# Shaping a minibinder against a terminase

The target is a terminase from Pseudomonadota, or possibly one domain of it. The site is a mostly helical surface near its N-terminus, mixing aromatic, aliphatic and charged side chains.

Target sequence: MKKKPWQQLDKYYTDLIGDEFLMKARYFRKVQVETPEQFDSIAKHCEVERRTAYYWAEIGRAFGDLEVDEKRLSRIGWTKAQIIAKHINQDSCEELLTIAENSSAHDLALLVRGEKPVKGTRVITLYLKARQYKIFSQVILAHGGSKSGNGLVNKEAALTAALSKLPSAQLPPQ

Starting binder, 69 residues: MKEYELYILLKLAGLSSSVAFVFLMAYSRMPEEDRPEFLEFLRKKTKGMSPKEADRYILKMAMLIFIEI

Predicted starting complex, target first:
Amino acid sequence: MKKKPWQQLDKYYTDLIGDEFLMKARYFRKVQVETPEQFDSIAKHCEVERRTAYYWAEIGRAFGDLEVDEKRLSRIGWTKAQIIAKHINQDSCEELLTIAENSSAHDLALLVRGEKPVKGTRVITLYLKARQYKIFSQVILAHGGSKSGNGLVNKEAALTAALSKLPSAQLPPQ
Amino acid sequence: MKEYELYILLKLAGLSSSVAFVFLMAYSRMPEEDRPEFLEFLRKKTKGMSPKEADRYILKMAMLIFIEI
């Protein structure tokens, strides 16, 4: 005798601990496919931003037909799943999931866009006050840098050029 | 029972608009002969729950049913 769907799903609900994004991804994808005219209304009623609902639906699309261990998807989380969703298929699935498991979300996004971290470089991060940034900008612009939008281009070469002129670059023995 | 009447009854019972809407979508796709039994199952399952707990349980169950049907 077959059990009713809700009897089986009640047990599944009890076992589905801590991974609601996969359920939501499947749900919004099915809405997108079967009742697309209701997608925006459902997202609004669920108090989910439209963009987030589309990201979940994209995850549901990308992973819905792939033979992927759901525990792996749970471990990387929906942010990384969303990043690889438009690039993943059965052929690339194992490679992309392995990269996602071993990369930060930031590095994963760069790699997927073809913007790999440059080998042999080191990163510094500076939080400059307005006066400090003004001085920094002036030096960069004076040594071959340029503005692009609200940022600076070629600042690494410009910074190196400026710093190389300082006496400390030729420190005498003490 | 008509879908509009059920929606109104769910709202009057204190379910959030989001839960009522999602539930109605799953309920309307369910075979009509199963609907009374499903409603009785939910009533029994949520009997000891706070309104917030019942709202969350019914929302998840409605999404899961919609996925499976």

All structures and binding outcomes here come from computation, not measurement. Each step tests several swaps together against the parent sequence, the best design so far. Swapped residues always belong to the binder, and the partners they touch belong to the target.

## Step 1

Q: The binder's Phe41 touches target Trp6 and Asp10, Tyr57 hydrogen-bonds to Asp10, and Ile67 lies against Met23, Arg26 and Tyr27. Do tryptophan in place of Phe41, phenylalanine in place of Tyr57 and glycine in place of Ile67 make the binder stickier?

A: No, it is predicted to be far less sticky, with no reliable placement. Phenylalanine lacks the hydrogen-bonding hydroxyl, and glycine may both empty a hydrophobic contact and loosen the helix.

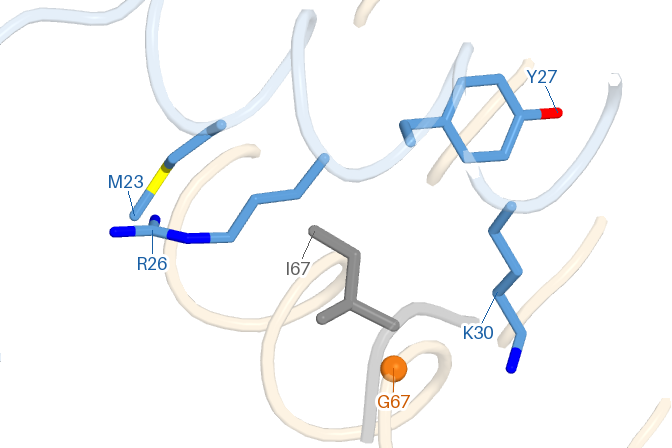
Glycine in place of Ile67 near target Met23, Arg26, Tyr27 and Lys30, with the old side chain gray, the new residue orange and target residues blue. Only one of the repeated predictions is pictured each time, with dashes for its possible hydrogen bonds; some don't hold up in repeat predictions, and the text doesn't count them.

## Step 2

Q: Val22 touches target Tyr27, Arg29 forms a salt bridge with Glu34, and Glu68 rests on Leu9. Are lysine in place of Val22, tyrosine in place of Arg29 and phenylalanine in place of Glu68 predicted to strengthen or weaken binding?

A: To weaken it greatly, leaving the binder's position uncertain. Putting a charge at a nonpolar contact while removing a salt bridge could explain this.

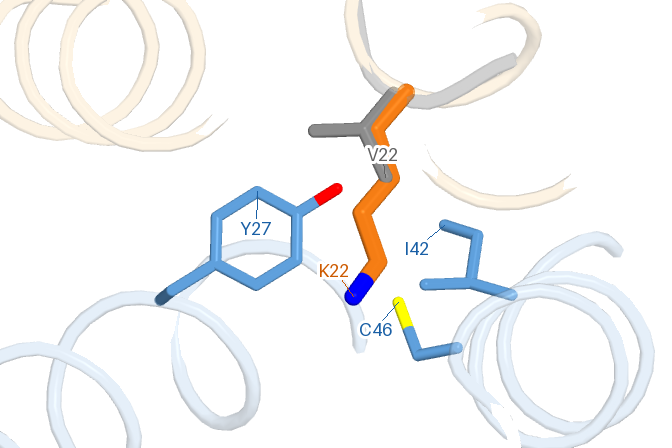
Lysine in place of Val22, overlaid on the parent's pose, near target Tyr27, Ile42 and Cys46.

## Step 3

Q: Tyr57 bonds to target Asp10, Phe66 touches Tyr27, Lys30 and Val31, and Ile67 touches Met23, Arg26 and Tyr27. Would tryptophan in place of Tyr57, histidine in place of Phe66 and valine in place of Ile67 compromise the hold?

A: Yes, the predicted hold is weaker. Trp57 trades the Asp10 bond for one to Thr14, His66 loses Val31, and Val67 loses Met23. The smaller side chains probably cover this hydrophobic patch less well.

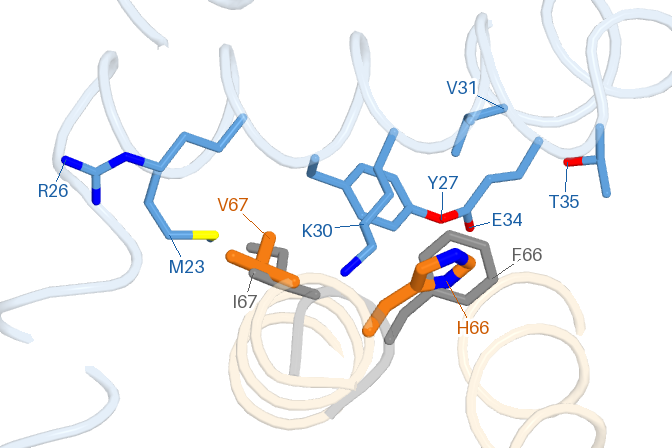
Histidine in place of Phe66 and valine in place of Ile67, near target Met23, Tyr27, Lys30 and Val31.

## Step 4

Q: Val22 meets target Tyr27, Glu37 meets Lys4 and Trp6, and Leu64 meets Leu9 and Met23. Do tryptophan in place of Val22, tyrosine in place of Glu37 and methionine in place of Leu64 weaken the interaction?

A: Yes, severely in the prediction, and no dependable complex emerges. Tryptophan may be too bulky for valine's space, though any of the swaps could contribute.

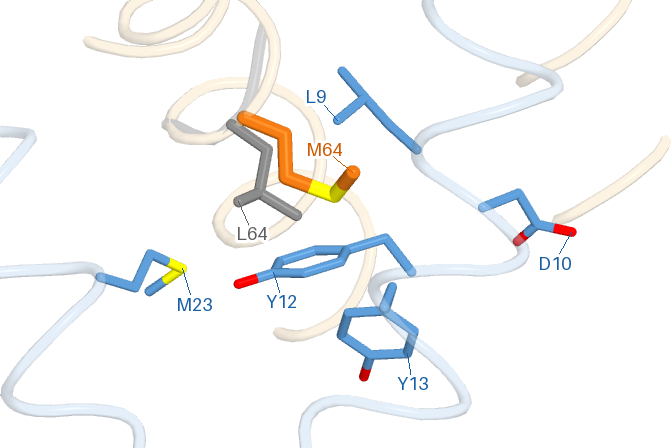
Methionine in place of Leu64, overlaid on the parent's pose, near target Leu9, Tyr13 and Met23.

## Step 5

Q: Asp34 pairs with target Lys4, Phe38 touches Trp6, and Glu68 touches Leu9. Would phenylalanine in place of Asp34, alanine in place of Phe38 and alanine in place of Glu68 tighten or loosen the grip?

A: Neither; the predicted grip is about the same, so the parent sequence stays. Phe34 lies against Met1 and Trp6, Ala38 still reaches Trp6, and Ala68 only grazes the target. The new ring may offset the lost ring and salt bridge.

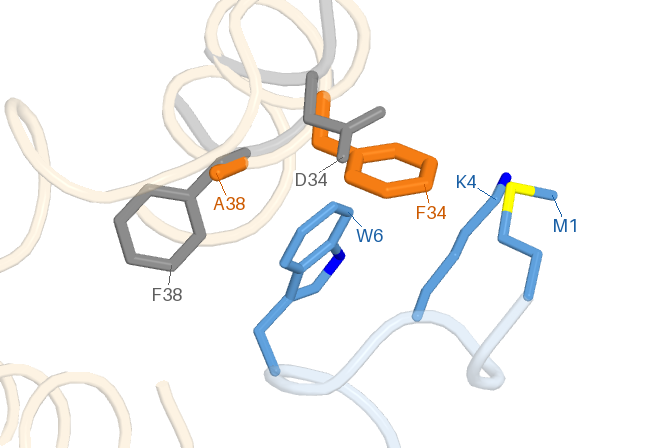
Phenylalanine in place of Asp34 and alanine in place of Phe38, near target Met1, Lys4 and Trp6.

## Step 6

Q: Phe38 touches target Trp6, Ile65 covers Pro5, Trp6 and Leu9, and Phe66 lies on Tyr27, Lys30 and Val31. Do leucine in place of Phe38, glycine in place of Ile65 and leucine in place of Phe66 make the binder stickier?

A: No, far less sticky in the model, which cannot place it firmly. Every swap shrinks a hydrophobic side chain, probably leaving gaps.

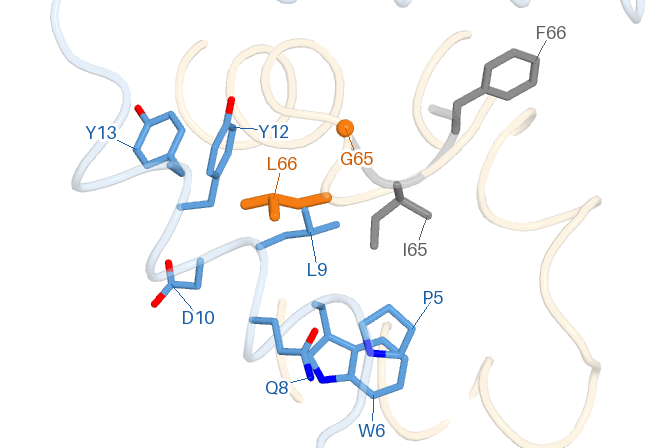
Leucine in place of Phe66 and glycine in place of Ile65, overlaid on the parent's pose, with target Pro5, Trp6 and Leu9.

## Step 7

Q: Phe21 touches target Ile42 and His45, Glu37 touches Lys4 and Trp6, and Tyr57 bonds to Asp10. Are tyrosine in place of Phe21, lysine in place of Glu37 and arginine in place of Tyr57 predicted to strengthen or weaken binding?

A: To weaken it sharply. Tyr21 keeps its partners, but Lys37 loses steady contact, perhaps repelled by target Lys4. Arg57 merely brushes Tyr13 and makes no bond to Asp10.

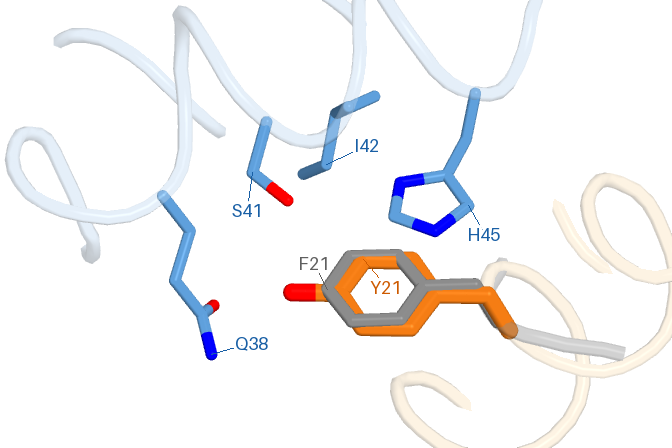
Tyrosine in place of Phe21, near target Gln38, Ser41, Ile42 and His45.

## Step 8

Q: Phe38 touches target Trp6, Lys60 pairs with Glu20, and Ile67 touches Met23, Arg26 and Tyr27. Would isoleucine in place of Phe38, glutamate in place of Lys60 and lysine in place of Ile67 compromise the hold?

A: Yes, the modelled hold is far weaker and its geometry unresolved. Like charges may be responsible: Glu60 would face Glu20, and Lys67 would approach Arg26 and Lys30.

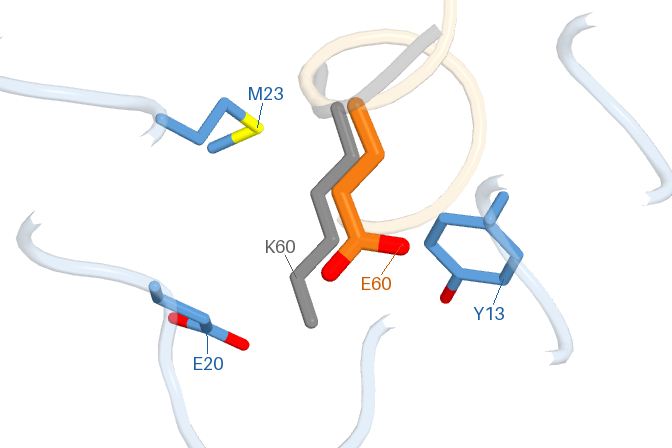
Glutamate in place of Lys60, overlaid on the parent's pose, near target Tyr13, Glu20 and Met23.

## Step 9

Q: Val22 touches target Tyr27, Phe38 touches Trp6, and Met61 nestles among Trp6, Leu9 and Asp10. Do leucine in place of Val22, tryptophan in place of Phe38 and tyrosine in place of Met61 weaken the interaction?

A: Yes, the computed interaction is much weaker, with no trustworthy pose. Each side chain grows, and rigid rings may crowd the space around Trp6.

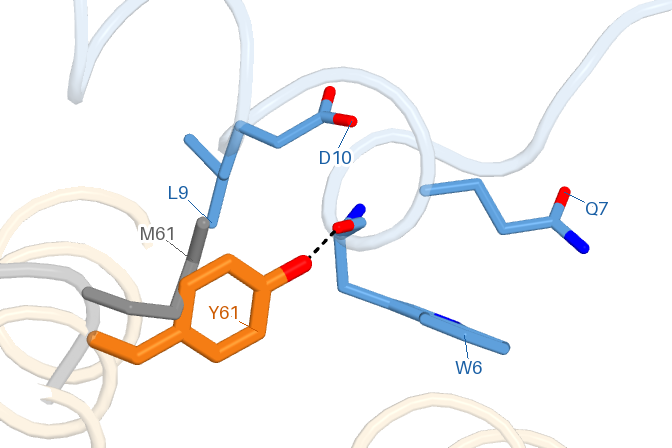
Tyrosine in place of Met61, near target Trp6, Gln7, Leu9 and Asp10.

## Step 10

Q: Ser18 hydrogen-bonds to the backbone of target His45, Arg29 pairs with Glu34, and Leu64 touches Leu9 and Met23. Would aspartate in place of Ser18, glutamine in place of Arg29 and glutamine in place of Leu64 tighten or loosen the grip?

A: Loosen it greatly, by prediction, and the binder finds no clear seat. Gln64 would put a polar amide among greasy partners, Gln29 cannot form a salt bridge, and Asp18 might repel target Glu47.

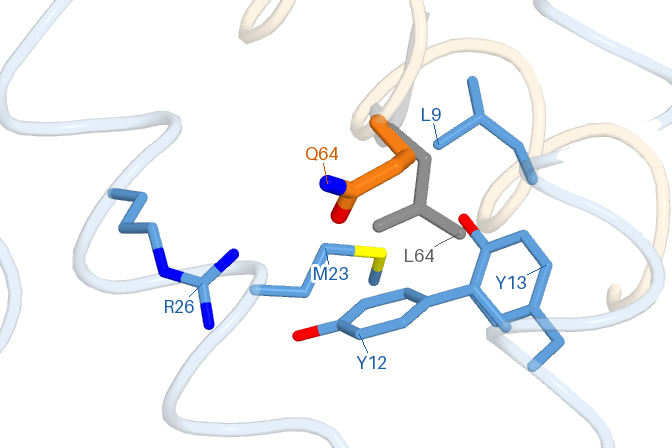
Glutamine in place of Leu64, near target Leu9, Tyr12, Tyr13 and Met23.

## Step 11

Q: The binder's Ala13 and Leu15 make no lasting target contact, while Ile65 covers Pro5, Trp6 and Leu9. Do methionine in place of Ala13, isoleucine in place of Leu15 and arginine in place of Ile65 make the binder stickier?

A: No, predicted stickiness falls steeply and the placement is unreliable. Arginine probably suits that hydrophobic patch poorly, although the other swaps could disturb the binder's fold.

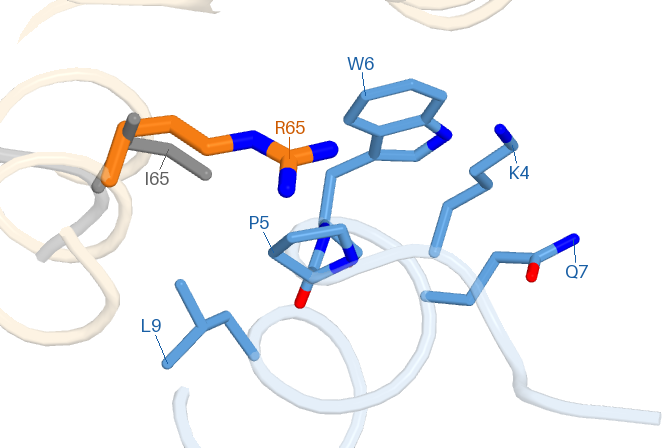
Arginine in place of Ile65, overlaid on the parent's pose, near target Pro5, Trp6 and Leu9.

## Step 12

Q: Phe21 touches target Ile42 and His45, Lys60 pairs with Glu20, and Phe66 touches Tyr27, Lys30 and Val31. Are arginine in place of Phe21, arginine in place of Lys60 and leucine in place of Phe66 predicted to strengthen or weaken binding?

A: To weaken it considerably. Arg21 gains a salt bridge with Glu47 but leaves Ile42, Arg60 trades the Glu20 bridge for a bond to Gly18's backbone, and Leu66 loses Val31. New polar links apparently cannot replace the lost aromatic packing.

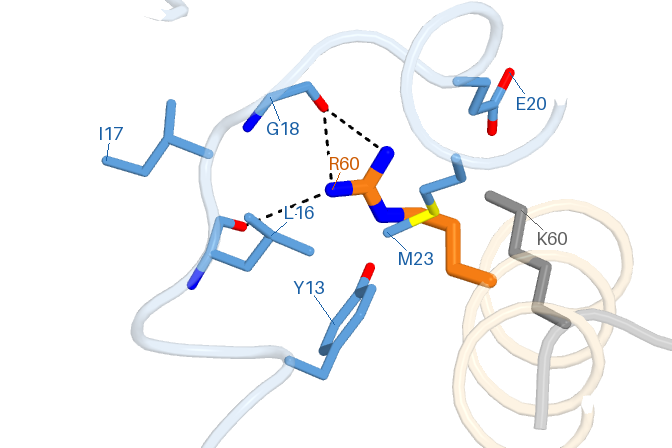
Arginine in place of Lys60, near target Tyr13, Gly18, Glu20 and Met23.

## Step 13

Q: Ser18 bonds to target His45, Lys60 touches Tyr13 and Met23 while pairing with Glu20, and Ile69 grazes Lys30. Would asparagine in place of Ser18, alanine in place of Lys60 and glutamine in place of Ile69 compromise the hold?

A: Unlikely; the predicted hold tightens, and this becomes the parent sequence. Asn18 keeps the His45 bond and adds one to Glu47, Ala60 still touches Tyr13 and Met23, and Gln69 remains marginal. The binder's Glu68 also pairs with Arg26. The added bonds may help, and the Glu20 bridge appears dispensable.

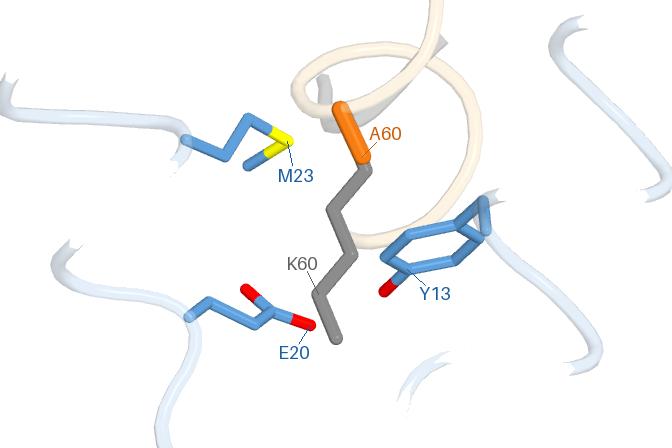
Alanine in place of Lys60, near target Tyr13, Glu20 and Met23.

## Step 14

Q: Asn18 bonds to target His45 and Glu47, Met25 touches Ile42, and Gln69 grazes Lys30. Do tyrosine in place of Asn18, tryptophan in place of Met25 and tryptophan in place of Gln69 weaken the interaction?

A: Yes, drastically in the model, with no convincing arrangement. The large rings may not fit, and tyrosine is unlikely to reproduce asparagine's short-reaching bonds.

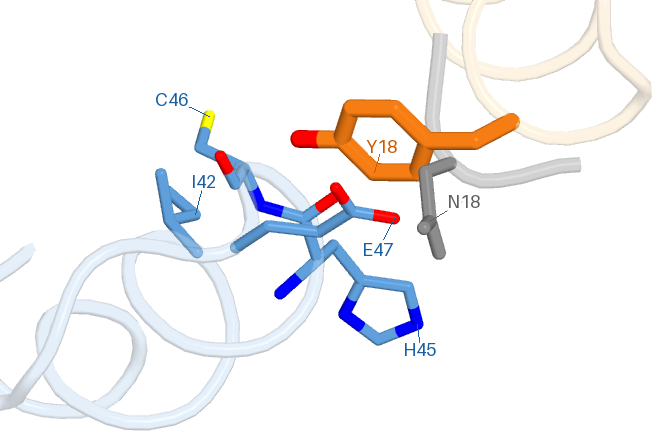
Tyrosine in place of Asn18, near target Ile42, His45, Cys46 and Glu47.

## Step 15

Q: Met30, Glu37 and Phe38 all touch target Trp6, and Glu37 now pairs with Lys4. Would phenylalanine in place of Met30, serine in place of Glu37 and histidine in place of Phe38 tighten or loosen the grip?

A: The prediction is a much looser grip. The new residues all reach Trp6, but the binder's Met61 and Ile65 lose it, and neither Ser37 nor Asp34 pairs with Lys4. The cluster around Trp6 seems to have shifted unfavorably.

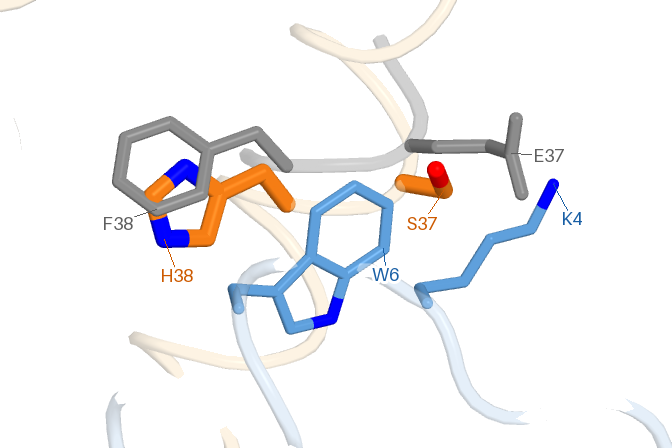
Serine in place of Glu37 and histidine in place of Phe38, near target Lys4 and Trp6.

## Step 16

Q: Ala60 touches target Tyr13 and Met23, Met63 touches Lys24 and Tyr27, and Leu64 touches Leu9, Tyr12 and Met23. Do tyrosine in place of Ala60, tryptophan in place of Met63 and tyrosine in place of Leu64 make the binder stickier?

A: No, it is predicted to be much less sticky. Tyr60 bonds to Glu20 and Trp63 adds Met23, but Tyr64 leaves Tyr12 and Met23 and bonds to Gln8. The binder's Ile65 and Glu68 lose Leu9, suggesting that bulk displaces this helix.

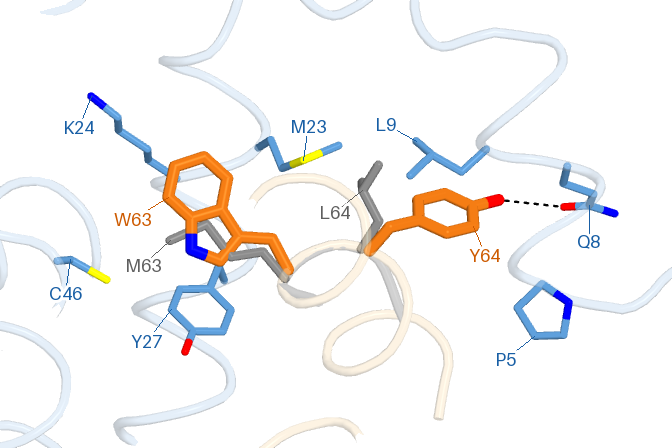
Tyrosine in place of Leu64 and tryptophan in place of Met63, near target Gln8, Leu9, Met23 and Tyr27.

## Step 17

Q: Ser28 and Ala54 have no steady partners, while Phe66 touches target Tyr27, Lys30 and Val31. Are arginine in place of Ser28, lysine in place of Ala54 and tyrosine in place of Phe66 predicted to strengthen or weaken binding?

A: To strengthen it, so these swaps are kept. Tyr66 retains the ring's partners and adds a hydrogen bond to Thr35. Arg28 only brushes Gln38, and Lys54 stays off the target. The hydroxyl is a plausible cause, though it is not tested alone.

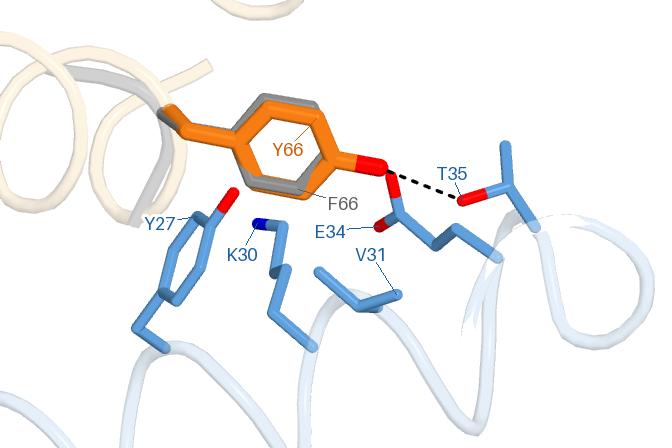
Tyrosine in place of Phe66, near target Tyr27, Lys30, Val31 and Thr35.

## The resulting design

The best design carries the swaps from steps 13 and 17. It is predicted to bind far better than the start, with a confidently modelled interface.

Final sequence: MKEYELYILLKLAGLSSNVAFVFLMAYRRMPEEDRPEFLEFLRKKTKGMSPKEKDRYILAMAMLIYIEQ

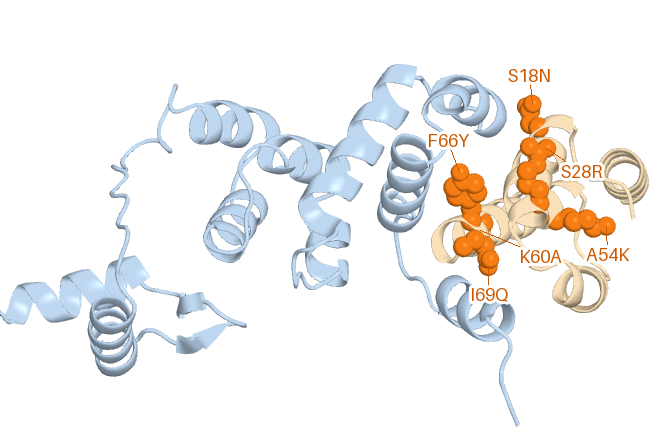
The final complex, with the target pale blue, the binder pale orange and side chains that differ from the start as orange spheres.

## What this target wants

Because the swaps come in groups, preferences at single positions are inferences. The predictions favor a snug hydrophobic center: the binder's Met61, Leu64, Ile65 and Ile67 across target Trp6, Leu9, Met23 and Tyr27, with Phe41 also against Trp6. They favor a six-membered aromatic ring at binder position 66, best of all tyrosine reaching target Thr35, and a small side chain at 60.

Around that center, the favored design has Asn18 bonding to target Glu47, Phe21 and Val22 against His45, Tyr57 and Lys45 engaging Asp10, Arg29 pairing with Glu34, and acidic Asp34 and Glu37 beside Lys4. Binder positions 34, 38 and 68 tolerate at least one combined change.

The predictions disfavor glycine, charged or polar side chains in the hydrophobic center, like charges facing each other, and large rings at binder positions 18, 22, 61 and 64. New hydrogen bonds appear to help when the existing packing survives.